# Nanobody design against colipase-like protein 2

The binder covers a mixed surface on its target, colipase-like protein 2 from the jerboa *Jaculus jaculus*. A greasy patch of leucine, isoleucine and phenylalanine side chains lies at the center, with arginines around it and one aspartate at the edge. A good partner therefore has to bury hydrophobic surface and also cope with a good deal of positive charge. The binder is a nanobody, a single antibody domain that makes contact mainly through three loops, CDR1 to CDR3.

Every structure and every binding result on this page is computed; none has been measured.

Target sequence: NIGDRCSHHTECLSACCLLDLDRRGAFCSSKAGRGMSCLPQTRAAINFICPCRMGLTCTSKDMICPRRCHLI

Starting nanobody: QVQLQESGGGLVQAGGSLRLSCAASGRTSGLDAMAWFRQTPGKEREFVAAIKMSTGNTLYADSVKGRLTISRGNAKNTVSLQMNVLKPDDTAVYYCAAVIKRYGLLDMYWGQGTQVTVSS

The predicted pose of the binder on its target:
């Protein structure tokens, strides 16, 4: 259901419901891949970035750097 | 790399109004959007409103439509949230967020939050 309109991450097979201000809505999106910005396990109902897909961990080098998905 | 400073929170009676402000500073090149989220103890952080900085396009959570308005401020990299007809259910810590887009990557930065308390 990638691309389907959503109101909550639980409506998406990917468990990621992203805001799109250009389309003025929220839509089911793919989880973040290697090297992409990511959301930690704590989540909002709707957000701008996704958690990492299976096999990746969402970490940063320090508290001020943005988190990225890395191989486990 | 990006710092966000919220202001304007406080205590207000039901039916009242507050105006929150947030300014982004630091490495703000690529600033794509700014947003407000809110959180009550024991619950997930909830989306409230967002604005695309280049176009002014806005998006609101259904629970706040018609009562809360996000707008770009007069100062660069600033947004405000006008909160009208406040209800006790609006009581929460309100967080400003900045969405930075560079080289096809999105990064989110969060402020420390400002408390809004709506008494009955």
């Amino acid at each position: 259901n990638i691309g389907d309109r959503c109101s909550h991450h639980t409506e998406c097979l990917s468990a990621c419901c992203l805001l799109d201000l250009d389309r003025r809505g929220a839509f089911c999106s793919s989880k973040a891949g290697r090297g992409m910005s990511c959301l930690p396990q704590t989540r909002a109902a709707i957000n701008f970035i996704c958690p990492c897909r299976m096999g990746l961990t969402c970490t940063s080098k320090d508290m001020i750097c943005p988190r990225r998905c890395h191989l486990i | 790399q990006v710092q966000l400073q919220e202001s304007g929170g406080g205590l207000v009676q039901a039916g009242g109004s507050l105006r929150l402000s947030c300014a982004a500073s630091g490495r703000t090149s690529g600033l794509d959007a700014m947003a407000w989220f809110r959180q009550t103890p024991g619950k997930e952080r909830e989306f409230v409103a967002a604005i695309k900085m280049s176009t002014g396009n806005t998006l609101y959570a259904d629970s706040v439509k018609g009562r809360l308005t996000i707008s770009r401020g007069n100062a660069k990299n600033t947004v405000s949230l006008q909160m009208n007809v406040l209800k006790p259910d609006d009581t929460a810590v309100y967080y400003c967020a900045a969405v930075i887009k560079r080289y096809g990557l999105l990064d989110m930065y969060w402020g420390q939050g400002t408390q809004v308390t709506v008494s009955s």

Both chains are numbered sequentially from their first residue, so the nanobody numbers do not follow an antibody scheme.

In the starting model, target Phe48 is the hub. Binder Ala35, Phe37, Ala50, Val99 and Met108 all pack against it. CDR2 covers target Leu19 and Leu21, with binder Lys52 forming a salt bridge to target Asp22. In CDR3, binder Leu106 and Asp107 reach target Ser37, and Asp107 also pairs with target Arg68. Each round below changes the running best by one mutation.

## Round 1: Tyr109Phe

Tyr109 sits late in CDR3, where its ring only grazes target Ile64 and Pro66. The mutation removes the hydroxyl and keeps the ring. The calculation sees no real difference, so the starting design remains the running best. Phe109 has no lasting contact with the target. The old contact was slight to begin with, which probably explains why so little changes.

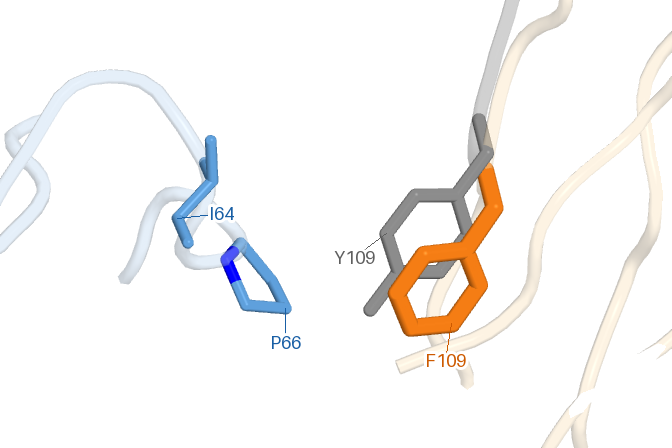
Close-up of Tyr109Phe near target Ile64 and Pro66, with the old side chain gray, the new one orange and the target's residues blue. Each close-up shows one of several predicted models, with close polar atoms joined by dashes; some don't hold up in repeat predictions, and the text doesn't count them.

## Round 2: Ala33Val

Ala33 is in CDR1, beside target Leu21 but scarcely in contact with it. Valine adds a little hydrophobic bulk. The mutation is predicted to strengthen binding, and Val33 is carried forward in the running best. The new side chain packs against target Leu21 and Phe48. In the same model, binder Lys52 loses its contacts with target Leu21 and Asp22, so the gain comes despite a lost salt bridge. A likely reason is the extra nonpolar surface buried against the greasy patch.

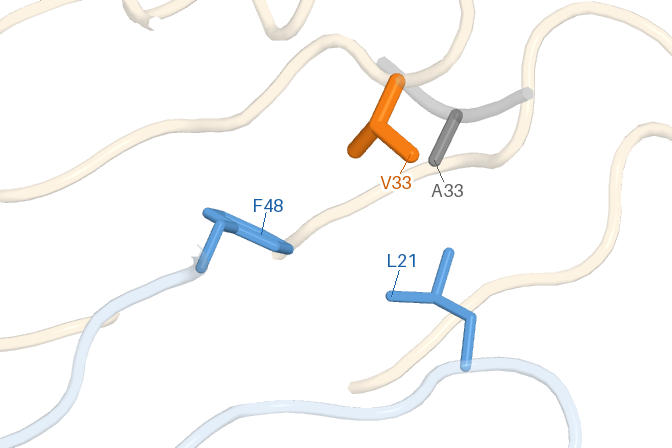
Close-up of Ala33Val with target Leu21 and Phe48.

## Round 3: Ala35Phe

Ala35, also in CDR1, packs on target Phe48. Phenylalanine puts a large aromatic ring in place of a methyl group. This version is a poorer predicted binder than the running best, and Ala35 stays. Phe35 does touch target Leu19 and Phe48, and the Lys52 salt bridge to target Asp22 returns. However, binder Val33 lets go of target Phe48, and binder Phe37 of target Ala44. The ring is probably too large for this spot and displaces neighbors that were already packing well.

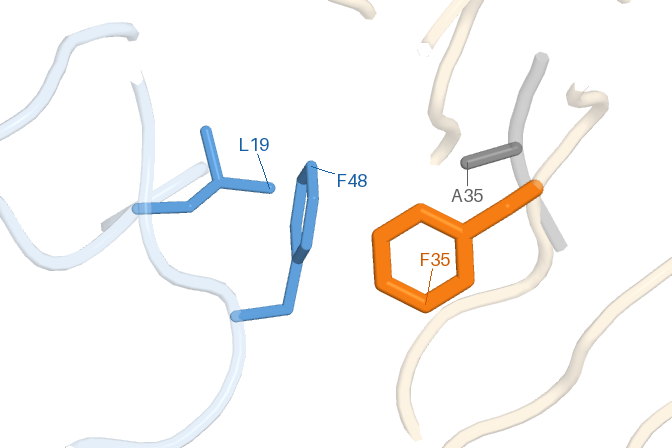
Close-up of Ala35Phe with target Leu19 and Phe48.

## Round 4: Asp107Gln

In the running best, Asp107 of CDR3 packs on target Pro66, hydrogen-bonds to the backbone of target Arg67 and forms a salt bridge with that arginine. Glutamine is polar but uncharged. Predicted binding is about level, and Asp107 is retained. Gln107 makes only loose contact with target Ile49, Cys65, Pro66 and Arg67. Losing a salt bridge would be expected to cost something, and the contacts do not explain why it appears not to.

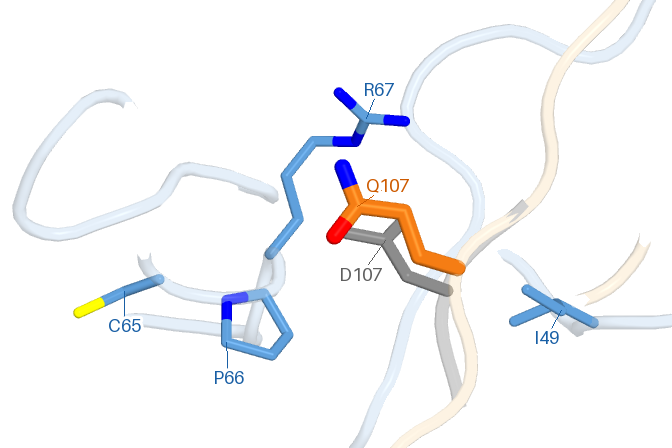
Close-up of Asp107Gln with target Ile49, Cys65, Pro66 and Arg67.

## Round 5: Met108Asp

Met108, next along CDR3, packs on target Leu39 and Phe48, while its backbone hydrogen-bonds to target Arg67. The mutation trades a long greasy side chain for a short acidic one. It is favored by the calculation, and Asp108 joins Val33 in the running best. Asp108 gives up the hydrophobic packing and forms a salt bridge with target Arg67. Negative charge beside an arginine is the likely benefit, enough to outweigh the lost grease.

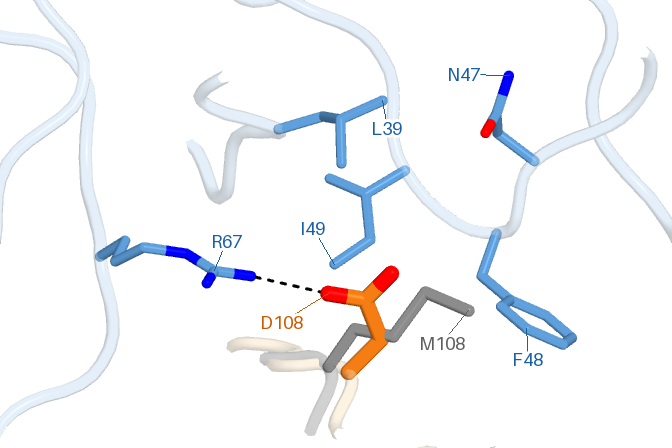
Close-up of Met108Asp with target Leu39, Asn47, Phe48, Ile49 and Arg67.

## Round 6: Ile51Leu

Ile51 lies in CDR2 and brushes target Leu21. Leucine has the same size and greasiness in a different shape. The computed result is a tie, and Ile51 stays. Leu51 brushes the same target leucine just as lightly, so a near-identical side chain in a marginal position plausibly has little to change.

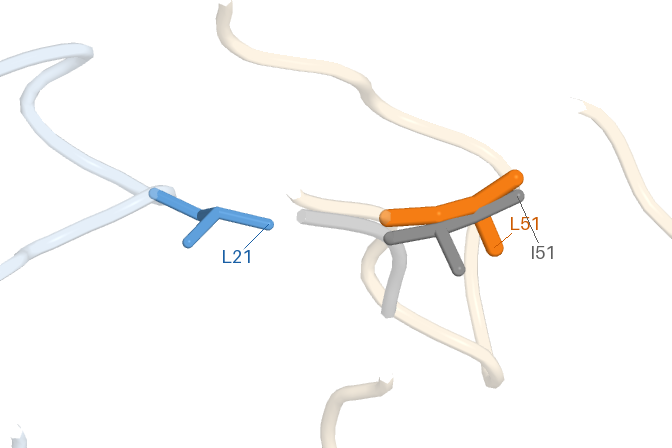
Close-up of Ile51Leu with target Leu21.

## Round 7: Thr55Ser

Thr55 is in CDR2 and has no lasting contact with the target. Serine keeps the hydroxyl and drops a methyl group. The model rates the two versions as equivalent, leaving the running best unchanged. Ser55 does not reach the target either, which fits the flat result.

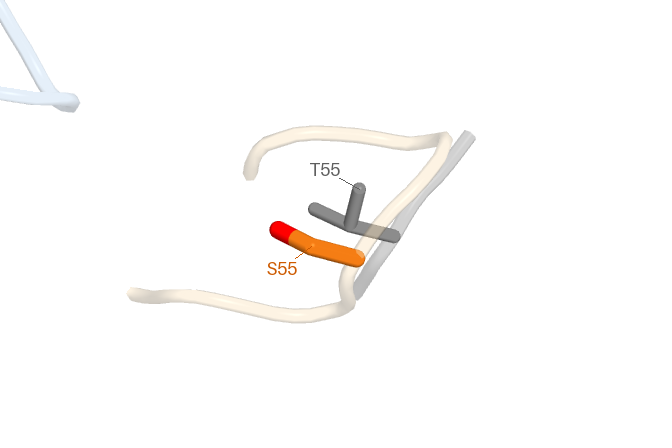
Close-up of Thr55Ser, where no target residue is near enough to be drawn.

## Round 8: Leu59Trp

Leu59, at the far end of CDR2, packs on target Leu19, Arg24 and Gly25. Tryptophan is much larger and can also hydrogen-bond. No meaningful change in binding is predicted, and Leu59 stays. Trp59 keeps all the old contacts, adds target Ala26 and Ile46, and hydrogen-bonds to the backbone of target Arg24. More contact does not bring a better prediction here, and the contacts offer no clear reason.

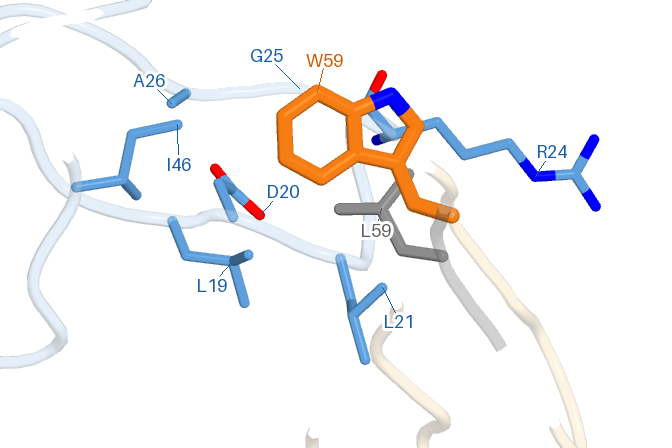
Close-up of Leu59Trp with target Leu19, Asp20, Leu21, Arg24, Gly25, Ala26 and Ile46.

## Round 9: Leu106Pro

Leu106 of CDR3 packs on target Ile49, and its backbone hydrogen-bonds to target Ser37. Proline is more compact and stiffens the chain. The mutation is predicted to stabilize the complex, so the running best now carries Val33, Asp108 and Pro106. Pro106 keeps both contacts and also packs on target Ser37. Nearby, binder Asp107 now pairs with target Arg68, and Asp108 packs on target Phe48. A stiffer loop that holds these contacts in place is a plausible reason.

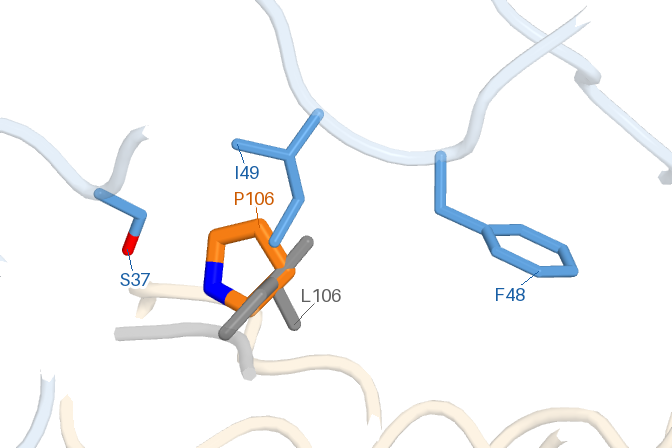
Close-up of Leu106Pro with target Ser37, Phe48 and Ile49.

## Round 10: Pro106Phe

The same position is tested again, this time replacing the proline that packs on target Ser37 and Ile49 with a large, flat aromatic. Phe106 is computed to be unfavorable, and Pro106 stays. The backbone hydrogen bond to target Ser37 and the packing on target Ile49 survive, but the packing on Ser37 is lost. Binder Asp108 also loses target Phe48 and Ile49. With leucine and phenylalanine both rated below proline, extra greasy bulk does not seem to be what this site lacks.

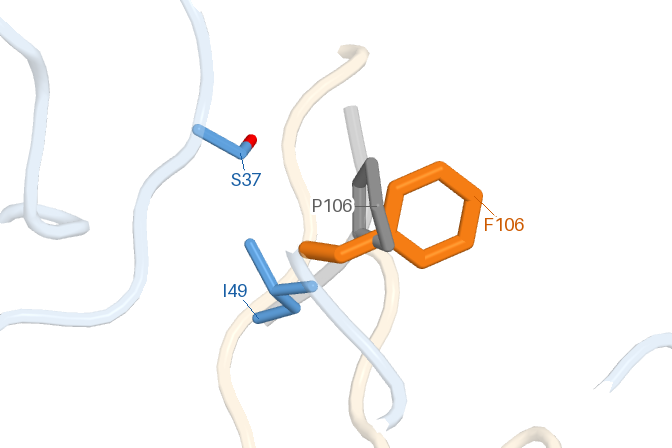
Close-up of Pro106Phe with target Ser37 and Ile49.

## Round 11: Lys52Asn

Lys52 of CDR2 forms a salt bridge with target Asp22. Asparagine is shorter and neutral, so it cannot keep that pairing. Even so, the prediction barely moves, and Lys52 remains. Asn52 only skims target Leu21. The salt bridge probably adds little in this model, perhaps because it sits at the edge of the interface.

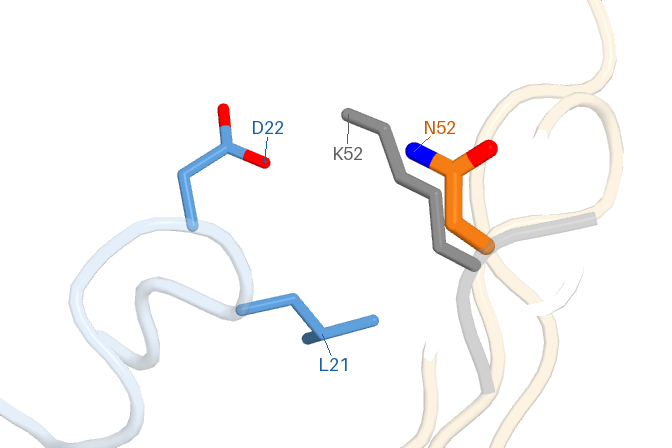
Close-up of Lys52Asn with target Leu21 and Asp22.

## Round 12: Thr58Ile

Thr58, in CDR2, hydrogen-bonds to target Arg24 through its backbone. Isoleucine swaps a polar side chain for a greasy one. The calculation places the mutant level with the running best, which is kept. The hydrogen bond is still there, as might be expected of a contact that does not depend on the side chain.

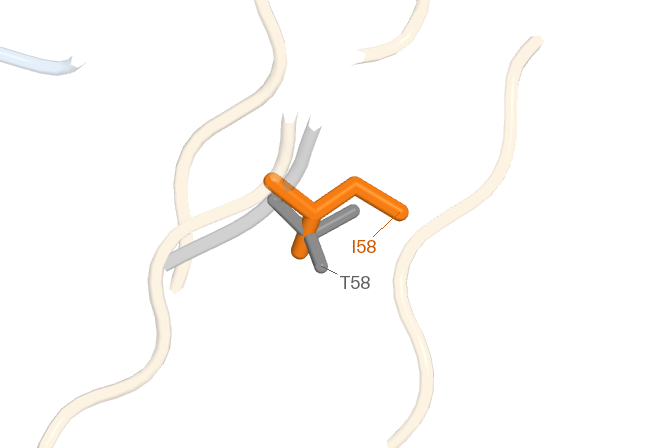
Close-up of Thr58Ile, where no target residue is near enough to be drawn.

## Round 13: Thr55Ser, with Pro106 present

This mutation returns on a background that now includes Pro106. Thr55 still has no lasting contact with the target. Once more the predicted binding is essentially unchanged, and Thr55 stays. Ser55 makes no lasting contact either, so the result agrees with the earlier test.

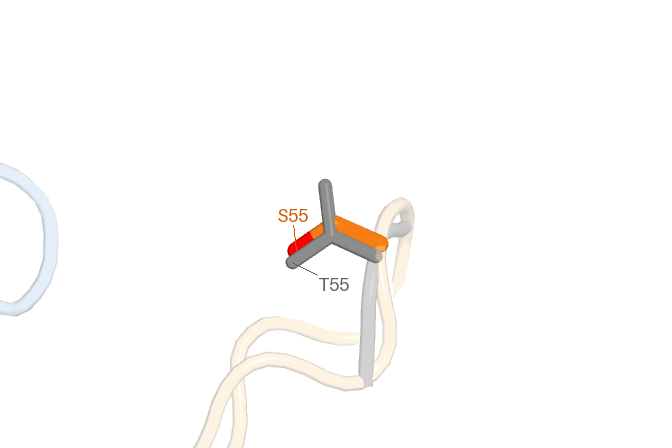
Close-up of Thr55Ser on the later background, with no target residue near enough to be drawn.

## Round 14: Tyr103Gly

Tyr103 is in CDR3 but does not settle against the target. Glycine removes the whole aromatic side chain. The outcome is neutral by prediction, and Tyr103 is retained. Gly103 has no target contact, though binder Asp108 loses its packing on target Phe48. The tyrosine ring does not appear to contribute much to this interface.

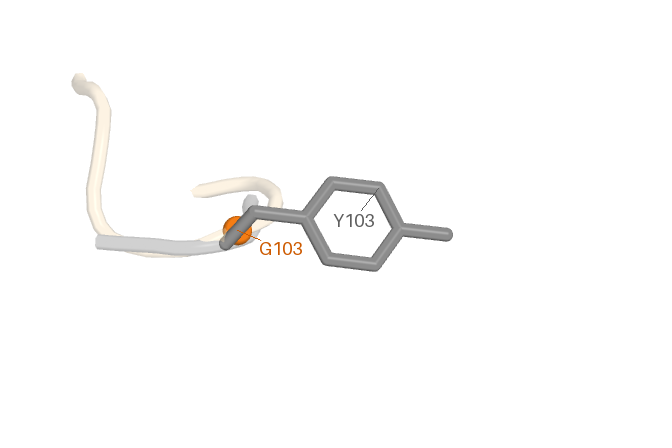
Close-up of Tyr103Gly, where no target residue is near enough to be drawn.

## Round 15: Ser29Asp

Ser29, in CDR1, is also clear of the target. Aspartate introduces a negative charge. Modelled binding stays about where it was, and so does the running best. Asp29 finds no partner on the target, so acidity alone seems to bring no benefit when the residue lies out of reach.

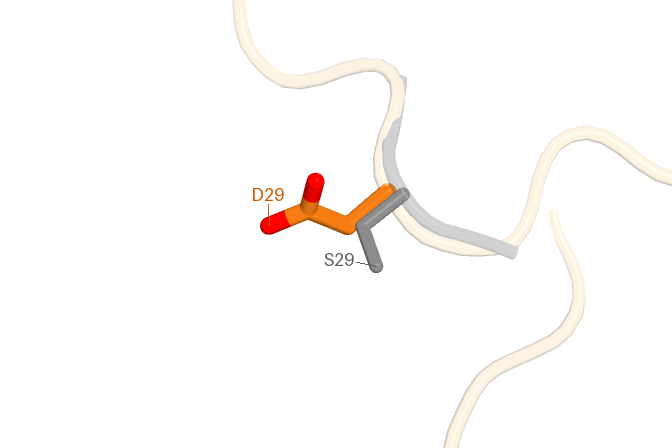
Close-up of Ser29Asp, where no target residue is near enough to be drawn.

## Round 16: Asp108Met

This mutation restores the original methionine at position 108, now alongside Pro106. In the running best, Asp108 packs on target Phe48 and Ile49. The change is predicted to weaken binding by a large margin, and Asp108 stays. Met108 touches the same two target residues, so its own contacts do not account for the drop. Elsewhere, binder Ala97 and Trp110 lose target Phe48, and Leu105 loses target Arg68. The missing negative charge near the target's arginines is a likely factor.

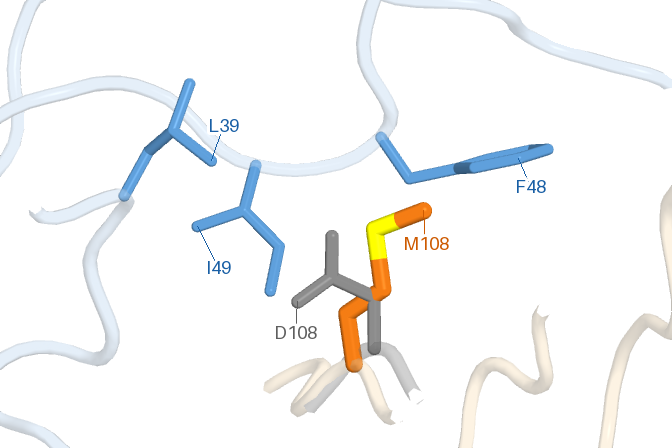
Close-up of Asp108Met with target Leu39, Phe48 and Ile49.

## Round 17: Ile51Leu, with Pro106 present

Leucine is tried again at position 51, where Ile51 still only brushes target Leu21. The two versions again come out about equal in the calculation, and Ile51 is kept. Leu51 touches target Leu21 just as lightly. Binder Asp108 loses its packing on target Phe48, as it does in several other neutral rounds, so that loss alone is a poor warning sign.

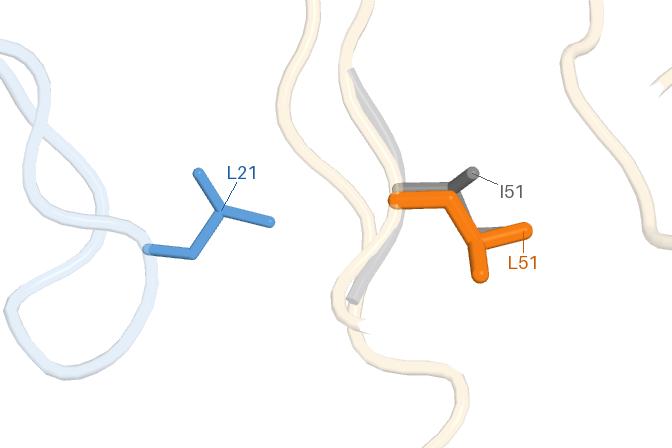
Close-up of Ile51Leu on the later background with target Leu21.

## Round 18: Asp108Ser

Serine is small and polar like Asp108, but carries no charge. Asp108 packs on target Phe48 and Ile49 before the change. The mutant is strongly disfavored by the calculation, and Asp108 is retained. Ser108 has only light contact with target Phe48, Ile49 and Arg67, and binder Trp110 loses target Phe48. Since methionine and serine both fall far short, the acid's charge looks more important than its size or polarity alone.

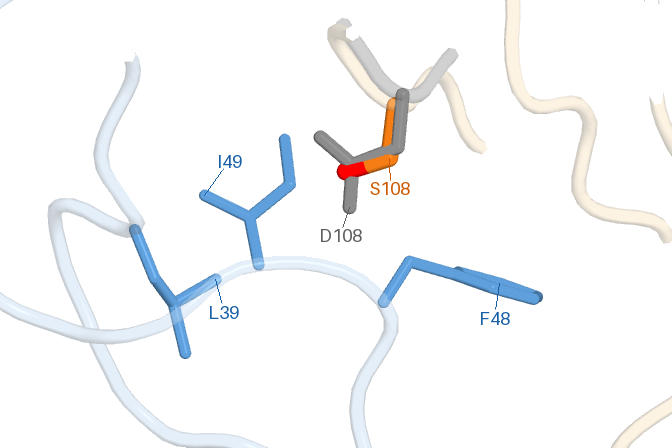
Close-up of Asp108Ser with target Leu39, Phe48 and Ile49.

## Round 19: Ile51Pro

Ile51 meets a third side chain, and the contact at stake is still the light one with target Leu21. Proline restricts the backbone of CDR2. It is predicted to destabilize the complex, and Ile51 stays. Pro51 touches target Leu21 as lightly as before, while binder Lys52 and Leu59 gain packing on that residue. The contacts do not explain the loss; strain in the loop is a reasonable guess, given that leucine is tolerated here.

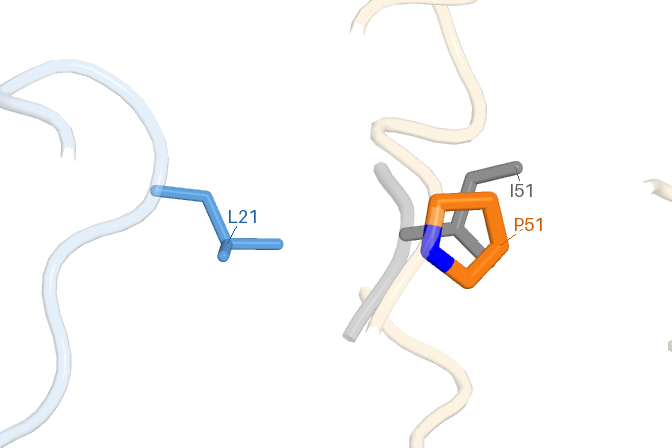
Close-up of Ile51Pro with target Leu21.

## The final design

The overall best is the running best from the Leu106Pro round: the starting nanobody with Ala33Val, Leu106Pro and Met108Asp. It is predicted to bind far better than the start, and its interface is modelled with confidence.

Final nanobody: QVQLQESGGGLVQAGGSLRLSCAASGRTSGLDVMAWFRQTPGKEREFVAAIKMSTGNTLYADSVKGRLTISRGNAKNTVSLQMNVLKPDDTAVYYCAAVIKRYGLPDDYWGQGTQVTVSS

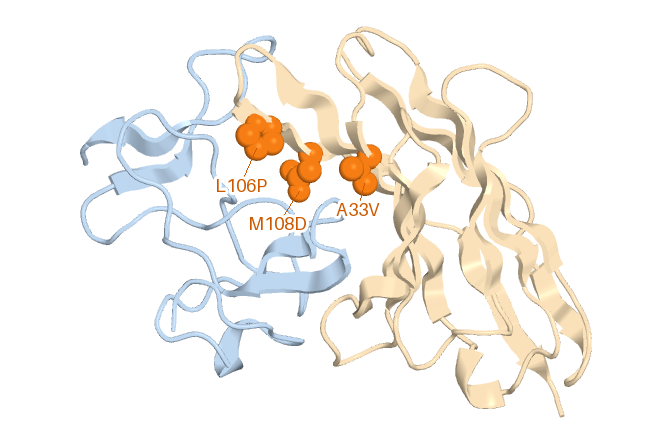
The whole final complex, with the target pale blue, the binder pale orange and the side chains that differ from the start shown as orange spheres.

## What this target wants from a binder

The predictions favor a CDR3 tip that is acidic and well held. Position 108 gives the clearest lesson: aspartate is rated above methionine on two backgrounds and far above serine on one. An acid near target Arg67 and Arg68 is the feature to keep. At position 106, compact proline against target Ser37 and Ile49 is preferred to both leucine and phenylalanine.

In CDR1, a modest greasy side chain suits position 33, where valine beats alanine beside target Leu21. Position 35 should stay small, since phenylalanine is disfavored there despite touching more of the target. Binder Phe37, Phe47, Val99 and Trp110 also line the greasy patch, but none was varied, so their importance is only inferred from their contacts.

CDR2 is more forgiving. Leu59 can become tryptophan and Lys52 asparagine with little predicted effect, so neither extra contact nor the salt bridge to target Asp22 is a dependable route to improvement. Proline at position 51 is best avoided. Charge pairing also needs testing site by site: replacing Asp107 with glutamine was neutral, though only before Asp108 and Pro106 were in place. Changes at positions 29, 55 and 103, which do not settle on the target, have little predicted effect.